# A minibinder for ribosomal protein L7p serine acetyltransferase

The target is ribosomal protein L7p serine acetyltransferase from Bacilli.

Target sequence: MIFGYQVDKDIKLKILEEREAEQLFKLVDSNRKYLAEFLPFVEHTKRVEDSKHFIHSALQQFIDGNGFHCGVWSDKELIGVIGLHYLDLVNKRTSIGYYLAEDFQKKGIMTRCTKALIQYVYEEYDINRIEIQMSIKNKGSSEYIVELLS

Starting binder: EPIMILTFDIEFEDRSNAEVTLTSEGKTVTFVLRAGKLESHADIQRAIFGSAENRKKLRAAGFADEIDIVLKELANQ

Predicted complex (target, then binder):
Amino acid sequence: MIFGYQVDKDIKLKILEEREAEQLFKLVDSNRKYLAEFLPFVEHTKRVEDSKHFIHSALQQFIDGNGFHCGVWSDKELIGVIGLHYLDLVNKRTSIGYYLAEDFQKKGIMTRCTKALIQYVYEEYDINRIEIQMSIKNKGSSEYIVELLS
Amino acid sequence: EPIMILTFDIEFEDRSNAEVTLTSEGKTVTFVLRAGKLESHADIQRAIFGSAENRKKLRAAGFADEIDIVLKELANQ
């Protein structure tokens, strides 16, 4: 259930709602330098209204049956986003994307969230083909592998 | 600093096996993995990059730089 799925005792996935636009903007804006290294959309997220537009588009995507995007919540704090960039029921394939606040990296959070989402799409939609893209850094910061989005 | 994109295309054959195609900078390589090892992105990375046999195949396909970077990330997890 994507309306309120408890991943573990600390982490919950819930479909993003338009009333959360300020929280989503603050997540992006507070992590702008970190996220911008890997995520082109960050440069275009300049105002709360840009985050509201994203949420509106994601809700329309869900209504149309073409995928969805969840907030990743640690208690009452929005710490990331995970979702399906598309859902192709004809060809039984999807693409998973996510991002997470810098302070919450290296805690296995997105590993557990991705596991839950993979199981969900396999069981609920009979998806048998999943695309995941990851950005990795080649130089200077070779210890940076960013959990990632397509 | 250049960013490299790793794309994992996972096609489940059944509940036991999946074919995973890895793409980076126009290079591709394919592995057959047990589906139980494909529950998360970290599991996929470990199954492919954590095996000496699989790393030999990766090097032959031109993925030497990717190996070094991913192994560092796995060691930090």
């Amino acid at each position: 259930m994507i309306f309120g799925y408890q991943v573990d005792k600390d982490i919950k996935l819930k479909i993003l709602e338009e009333r959360e636009a300020e929280q989503l903007f603050k997540l992006v804006d507070s992590n702008r330098k970190y996220l911008a290294e890997f995520l082109p959309f960050v440069e275009h997220t300049k105002r709360v209204e840009d985050s509201k537009h994203f949420i509106h588009s994601a809700l329309q995507q869900f209504i149309d049956g073409n995928g969805f995007h969840c907030g990743v919540w640690s208690d009452k704090e929005l710490i990331g986003v995970i979702g399906l960039h598309y859902l192709d029921l004809v060809n039984k394939r999807t693409s998973i994307g996510y991002y997470l606040a810098e302070d919450f990296q290296k805690k296995g959070i997105m590993t557990r969230c991705t596991k839950a989402l993979i199981q969900y799409v396999y069981e609920e939609y009979d998806i048998n083909r999943i695309e995941i893209q990851m950005s990795i850094k080649n130089k200077g910061s070779s210890e940076y592998i960013v959990e990632l989005l397509s | 600093e250049p960013i490299m994109i790793l794309t994992f295309d996972i096609e489940f054959e059944d509940r036991s096996n999946a074919e995973v195609t890895l793409t980076s900078e126009g290079k591709t390589v394919t592995f057959v993995l047990r589906a139980g090892k494909l529950e998360s992105h970290a599991d996929i990375q470990r199954a492919i990059f954590g095996s000496a046999e699989n790393r030999k195949k990766l090097r032959a396909a031109g993925f030497a730089d990717e190996i070094d970077i991913v192994l560092k990330e796995l060691a930090n997890q």

Every structure and binding outcome here is computed, and none is measured.

## The first strand and its neighbors

The first mutant combines the binder edits Pro2Glu, Thr7Asn and Val70Ile, and the prediction reads as a gain in affinity. Glu2 makes a backbone hydrogen bond with target Asn138, which proline only grazes. Position 7 trades its hydrogen bond to target Gln133 for one to Glu131, and Ile70 just reaches target Met134. The credit cannot be divided, and all three enter the reference, the best design so far.

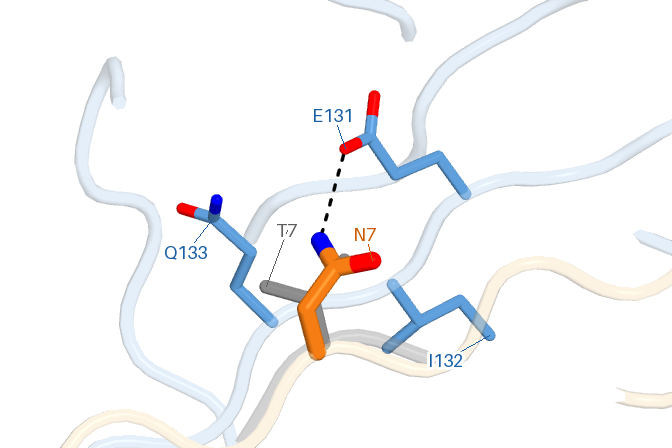
Thr7Asn beside target Glu131 and Gln133, with the old side chain gray, the new one orange and target residues blue. Here and below, any dashes link polar atoms that lie close in one sampled model; only those that persist from model to model count as bonds in the text.

Phe12Ile, placed in the reference, shifts predicted binding unfavorably. The backbone bond to target Asn128 survives, but the side chain leaves target Ile118 and Ile130 for Tyr122. The aromatic ring probably fills that hydrophobic patch better than a shorter, branched group.

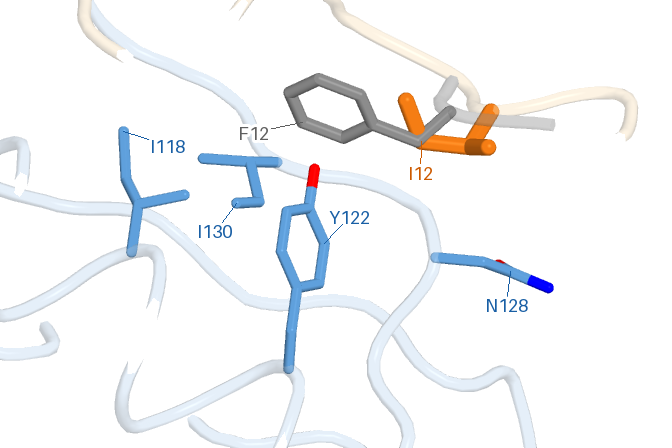
Phe12Ile among target Ile118, Tyr122, Asn128 and Ile130.

Ile5Tyr with Glu39Trp gives no real change in predicted binding, and neither is kept. Tyr5 lies against target Gln133 and Ser135, as isoleucine does. Trp39 exchanges a salt bridge with target Lys115 for packing against Ile118 and Gln119, possibly an even trade.

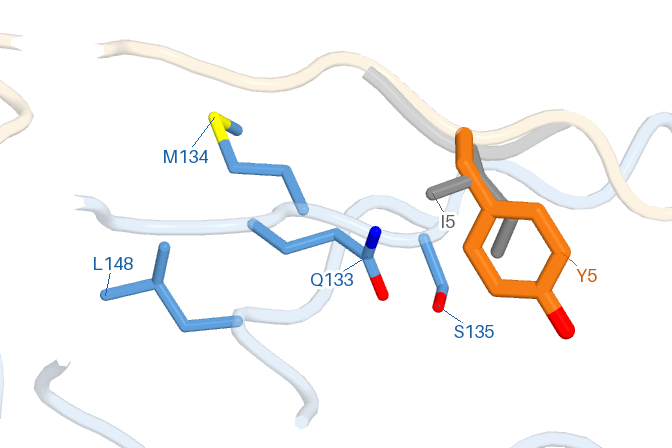
Ile5Tyr near target Gln133, Met134 and Ser135.

In the mutant with Met4Arg, Lys72Ala and Gln77Asp, predicted affinity falls sharply. Arg4 holds on to target Ile136 but loses Asn138, position 72 has no lasting contact either way, and Asp77 gains a hydrogen bond to target Thr111. Charge beside the hydrophobic Ile136 may be costly, as may the lost salt bridge between binder Asp9 and target Arg93.

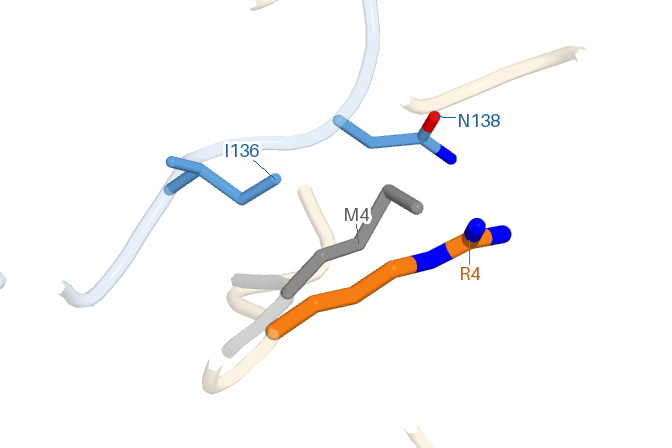
Met4Arg beside target Ile136 and Asn138.

Ile69Asn reads as a loss in predicted affinity. From the binder's third helix, isoleucine rests against target Ile136 and Asn138, whereas asparagine offers only a hydrogen bond to Asn138. That bond apparently does not repay the lost nonpolar contact.

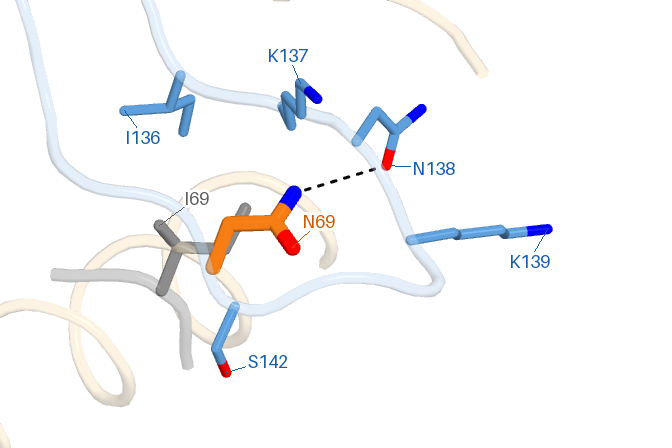
Ile69Asn near target Ile136 and Asn138.

Adding Asp9Tyr, Phe12Gln and Glu73Leu to the reference weakens modelled binding greatly. Tyr9 hydrogen-bonds to target Glu131 but forfeits the salt bridges to Arg93 and Arg129. Gln12 leaves target Ile118 and Ile130 for Tyr122, while Leu73 meets target Lys137. The whole binder shifts, plausibly because charge pairing and hydrophobic anchoring disappear together.

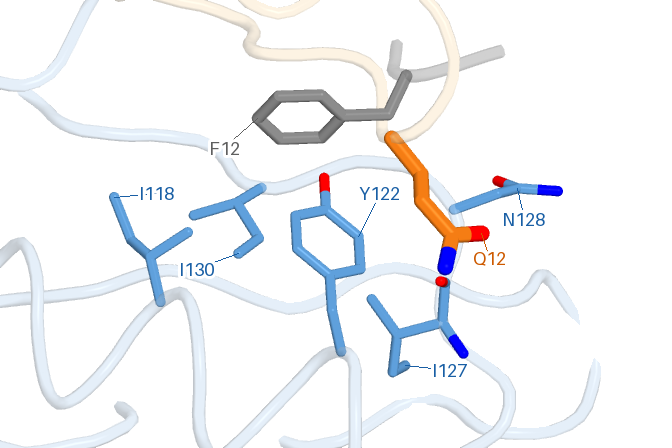
Phe12Gln among target Ile118, Tyr122, Asn128 and Ile130.

Ile10His makes a far worse binder in prediction. Isoleucine pairs its backbone with target Ile130 and sets its side chain against Ile132, a nonpolar setting that may suit a polar ring poorly. The mutant cannot be placed reliably on the target, so its contacts are unknown.

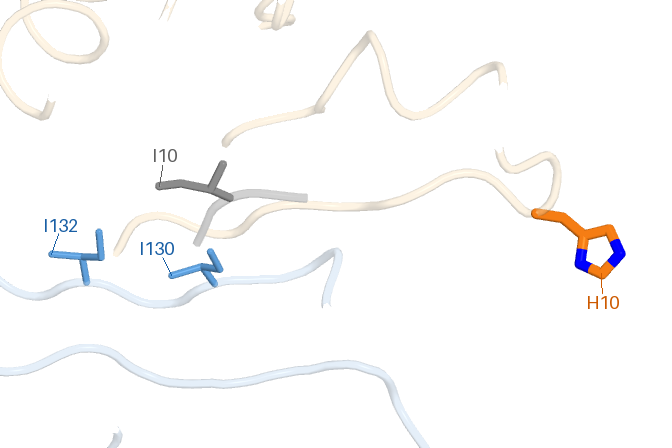
Ile10His laid onto the earlier design's pose, beside target Ile130 and Ile132.

## The helices and chain ends

With Lys72Ala alone, predicted affinity increases, and this mutant becomes the reference. Lysine has no stable partner here, and alanine only brushes target Ser142. The benefit may be indirect: binder Leu6 now meets target Met134, binder Ser40 meets target Thr111, and binder His41 gains a backbone hydrogen bond to target Thr114. The earlier loss with Met4Arg and Gln77Asp thus probably stems from one or both of those edits.

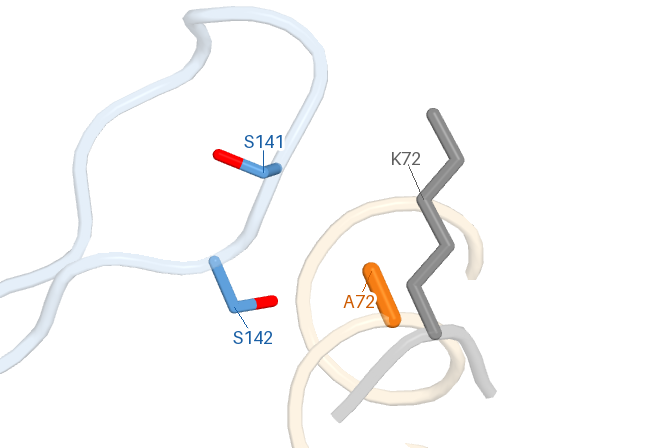
Lys72Ala beside target Ser141 and Ser142.

For Glu1Asp, Ile5Met and Phe12Ile together, the prediction is a large loss in affinity. The shorter Asp1 loses salt bridges to target Lys137 and Lys139, while Met5 preserves contact with target Gln133 and Ser135. Ile12 again abandons target Ile118 and Ile130, a change already unfavorable alone.

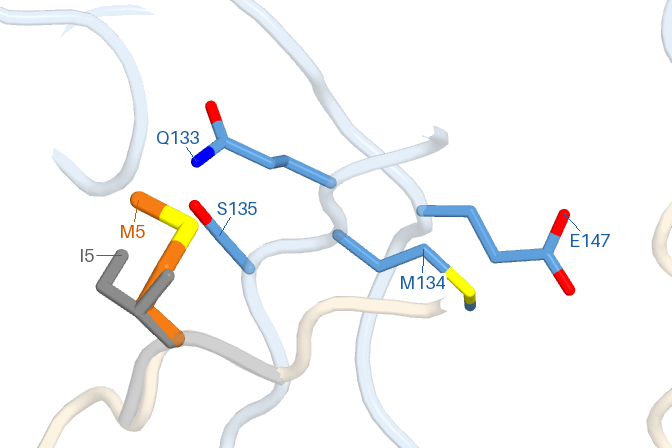
Ile5Met near target Gln133, Met134 and Ser135.

His41Arg, Ala42Asn and Ile69Gln, placed in the reference, lower predicted binding steeply. Arg41 gains a hydrogen bond to target Tyr98 and keeps Ile132, but loses Thr114 and Met134. Asn42 adds a hydrogen bond to target Thr111, and Gln69 retains target Ile136 without Asn138. New polar bonds again seem a poor substitute for packing, though no single edit can be blamed.

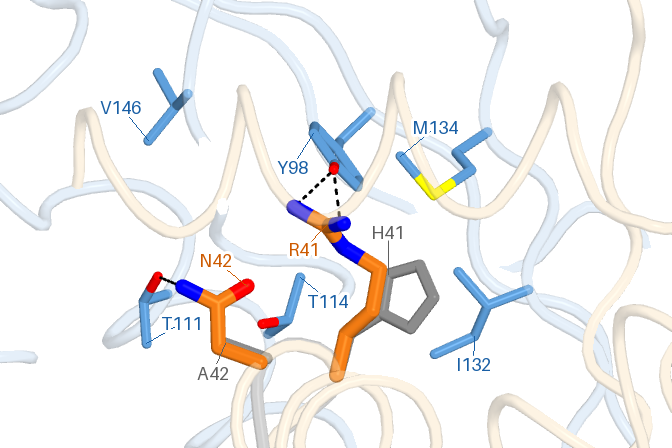
His41Arg and Ala42Asn among target Tyr98, Thr111, Thr114, Ile132 and Met134.

Gln77Asp alone yields a worse predicted binder. In this reference the terminal glutamine hydrogen-bonds to target Thr111, whereas aspartate finds no lasting partner. A new salt bridge between binder Glu73 and target Lys106 apparently fails to compensate.

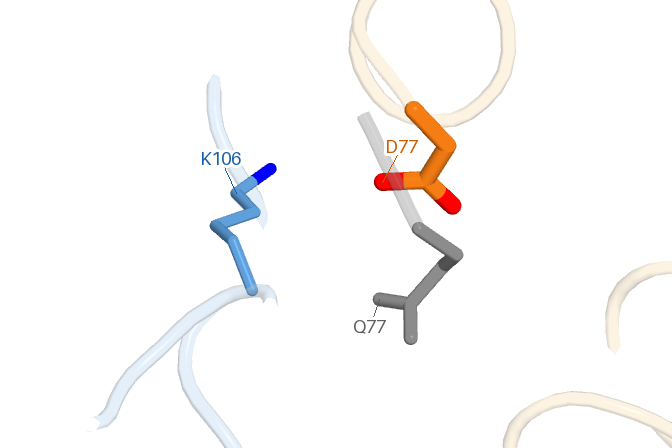
Gln77Asp near target Lys106, with the old binder laid onto the new pose.

With Asn7Thr and Ala72Lys, both reversions, predicted affinity is maintained, and the reference stands. Thr7 still contacts target Glu131 and Gln133 but hydrogen-bonds only to the latter, and Lys72 loses the faint touch on target Ser142. The contacts do not explain why undoing the helpful Lys72Ala costs nothing evident in this pairing.

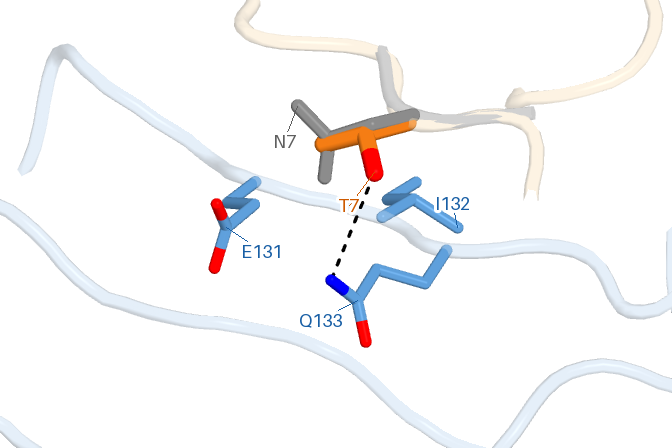
Asn7Thr beside target Glu131 and Gln133.

Asp68Leu reads as no real difference in predicted affinity and is not kept. Neither side chain engages the target steadily, so the added hydrophobic surface probably has nothing to cover.

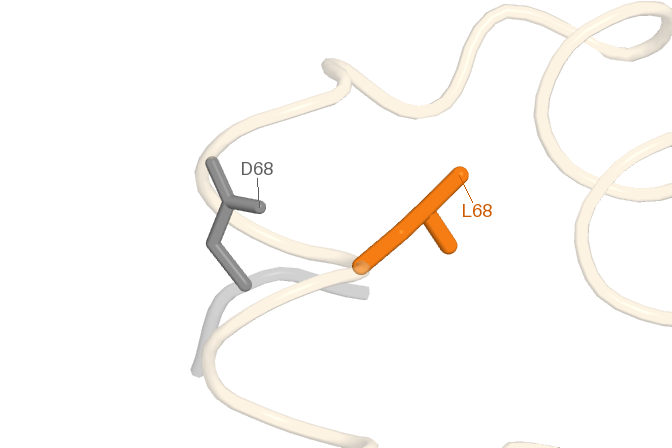
Asp68Leu, with the old binder laid onto the new pose and no target residue close enough to draw.

## Side chains along and around the paired strand

Introducing Phe12Ala, Ser40Tyr and Ala72Glu shifts predicted binding strongly for the worse. Ala12 keeps only the backbone bond to target Asn128, Tyr40 moves from target Thr111 and Lys115 to Tyr122, and Glu72 has no stable contact. Binder Glu39 also loses its salt bridge to target Lys115. Removing the ring at position 12 is a likely contributor, given the other substitutions there.

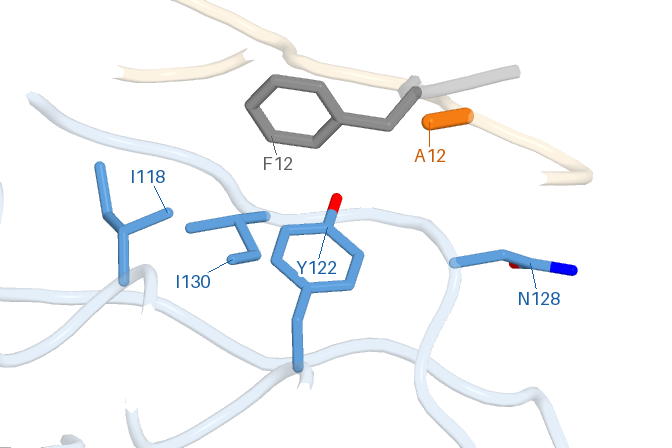
Phe12Ala among target Ile118, Tyr122, Asn128 and Ile130.

Met4Phe gives a weaker binder in the model. The backbone bond to target Ile136 persists, but side-chain packing against it disappears. Arginine preserves that packing but brings a charge, so methionine may suit the site by being both flexible and nonpolar.

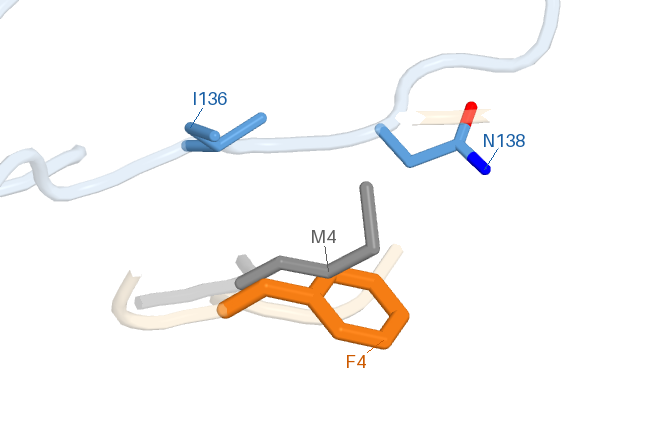
Met4Phe beside target Ile136 and Asn138.

The mutant with His41Met and Glu73Trp has about the same predicted affinity as the reference and is not carried forward. Met41 keeps target Ile132 but releases Thr114 and Met134. Trp73 settles against target Met134 and Val146, where glutamate only skims Tyr144, so gains and losses may cancel.

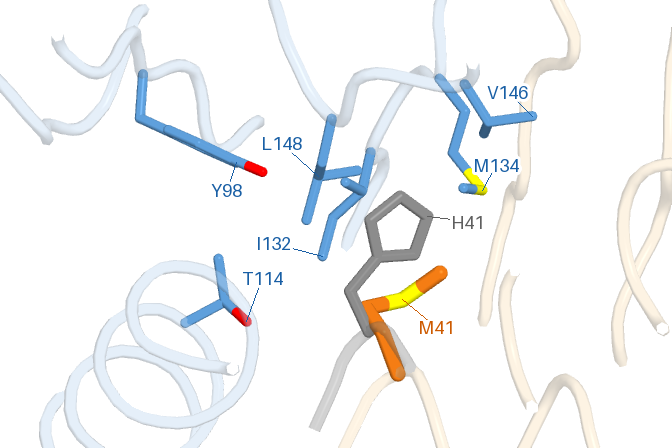
His41Met among target Tyr98, Thr114, Ile132 and Met134.

Glu11Arg with Glu73Asp reads as a large loss in predicted affinity. Position 11 still lies against target Arg129, but now brings a like charge close to it. Asp73 gains a salt bridge to target Lys137, while binder Glu39 loses its own to target Lys115. Repulsion at position 11 is a plausible cause, though it is not tested alone.

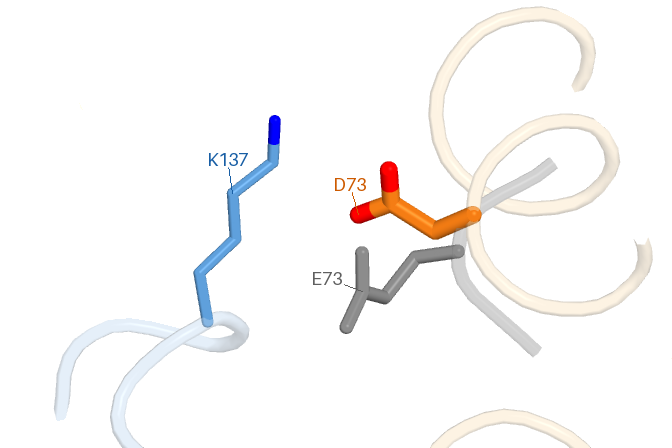
Glu73Asp near target Lys137, with the old binder laid onto the new pose.

His41Leu and Glu66Phe, placed in the reference, shift predicted binding favorably, and both are kept. Leu41 retains target Ile132 while giving up Thr114 and Met134. Phe66 rests against target Ile136, which glutamate scarcely reaches. Nonpolar cover for these isoleucines may outweigh the lost salt bridge between binder Glu39 and target Lys115, but neither edit can claim the gain alone.

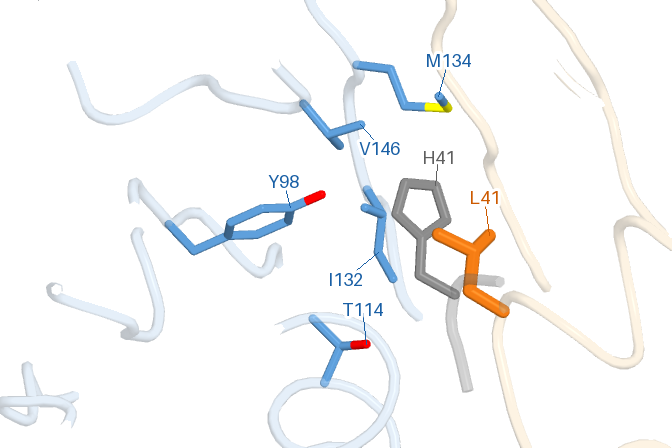
His41Leu among target Tyr98, Thr114, Ile132 and Met134.

## The interface as a whole

This last mutant is the best design overall and is predicted to bind far better than the start. It carries Pro2Glu, Thr7Asn, His41Leu, Glu66Phe, Val70Ile and Lys72Ala.

Final binder: EEIMILNFDIEFEDRSNAEVTLTSEGKTVTFVLRAGKLESLADIQRAIFGSAENRKKLRAAGFADFIDIILAELANQ

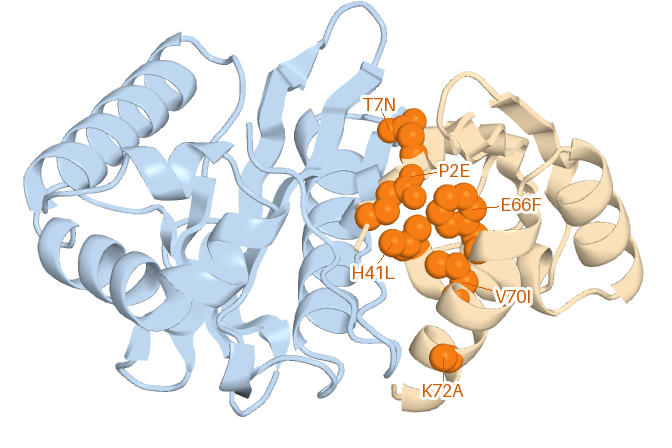
The final complex, with the target pale blue, the binder pale orange and side chains that differ from the start as orange spheres.

The predictions favor a binder strand whose residues 4, 6, 8, 10 and 12 pair backbone to backbone with target Ile136, Met134, Ile132, Ile130 and Asn128. Along it, they prefer flexible, nonpolar Met4, aliphatic Ile10 and aromatic Phe12, which reaches target Ile118. Acidic side chains suit binder positions 9 and 11 at the basic patch of target Arg93 and Arg129, and position 1 near target Lys137, although that evidence comes from combined edits.

Around the strand, the favored design sets hydrophobic side chains at binder positions 41, 66, 69 and 70 against target Ile132, Met134 and Ile136. It also keeps a small residue at 72 and a glutamine at 77 for target Thr111. Binder positions 5 and 68 appear more tolerant. The predictions argue against removing the ring at 12, adding one at 4, placing polar groups at 10 or 69, or bringing positive charge up to target Arg129.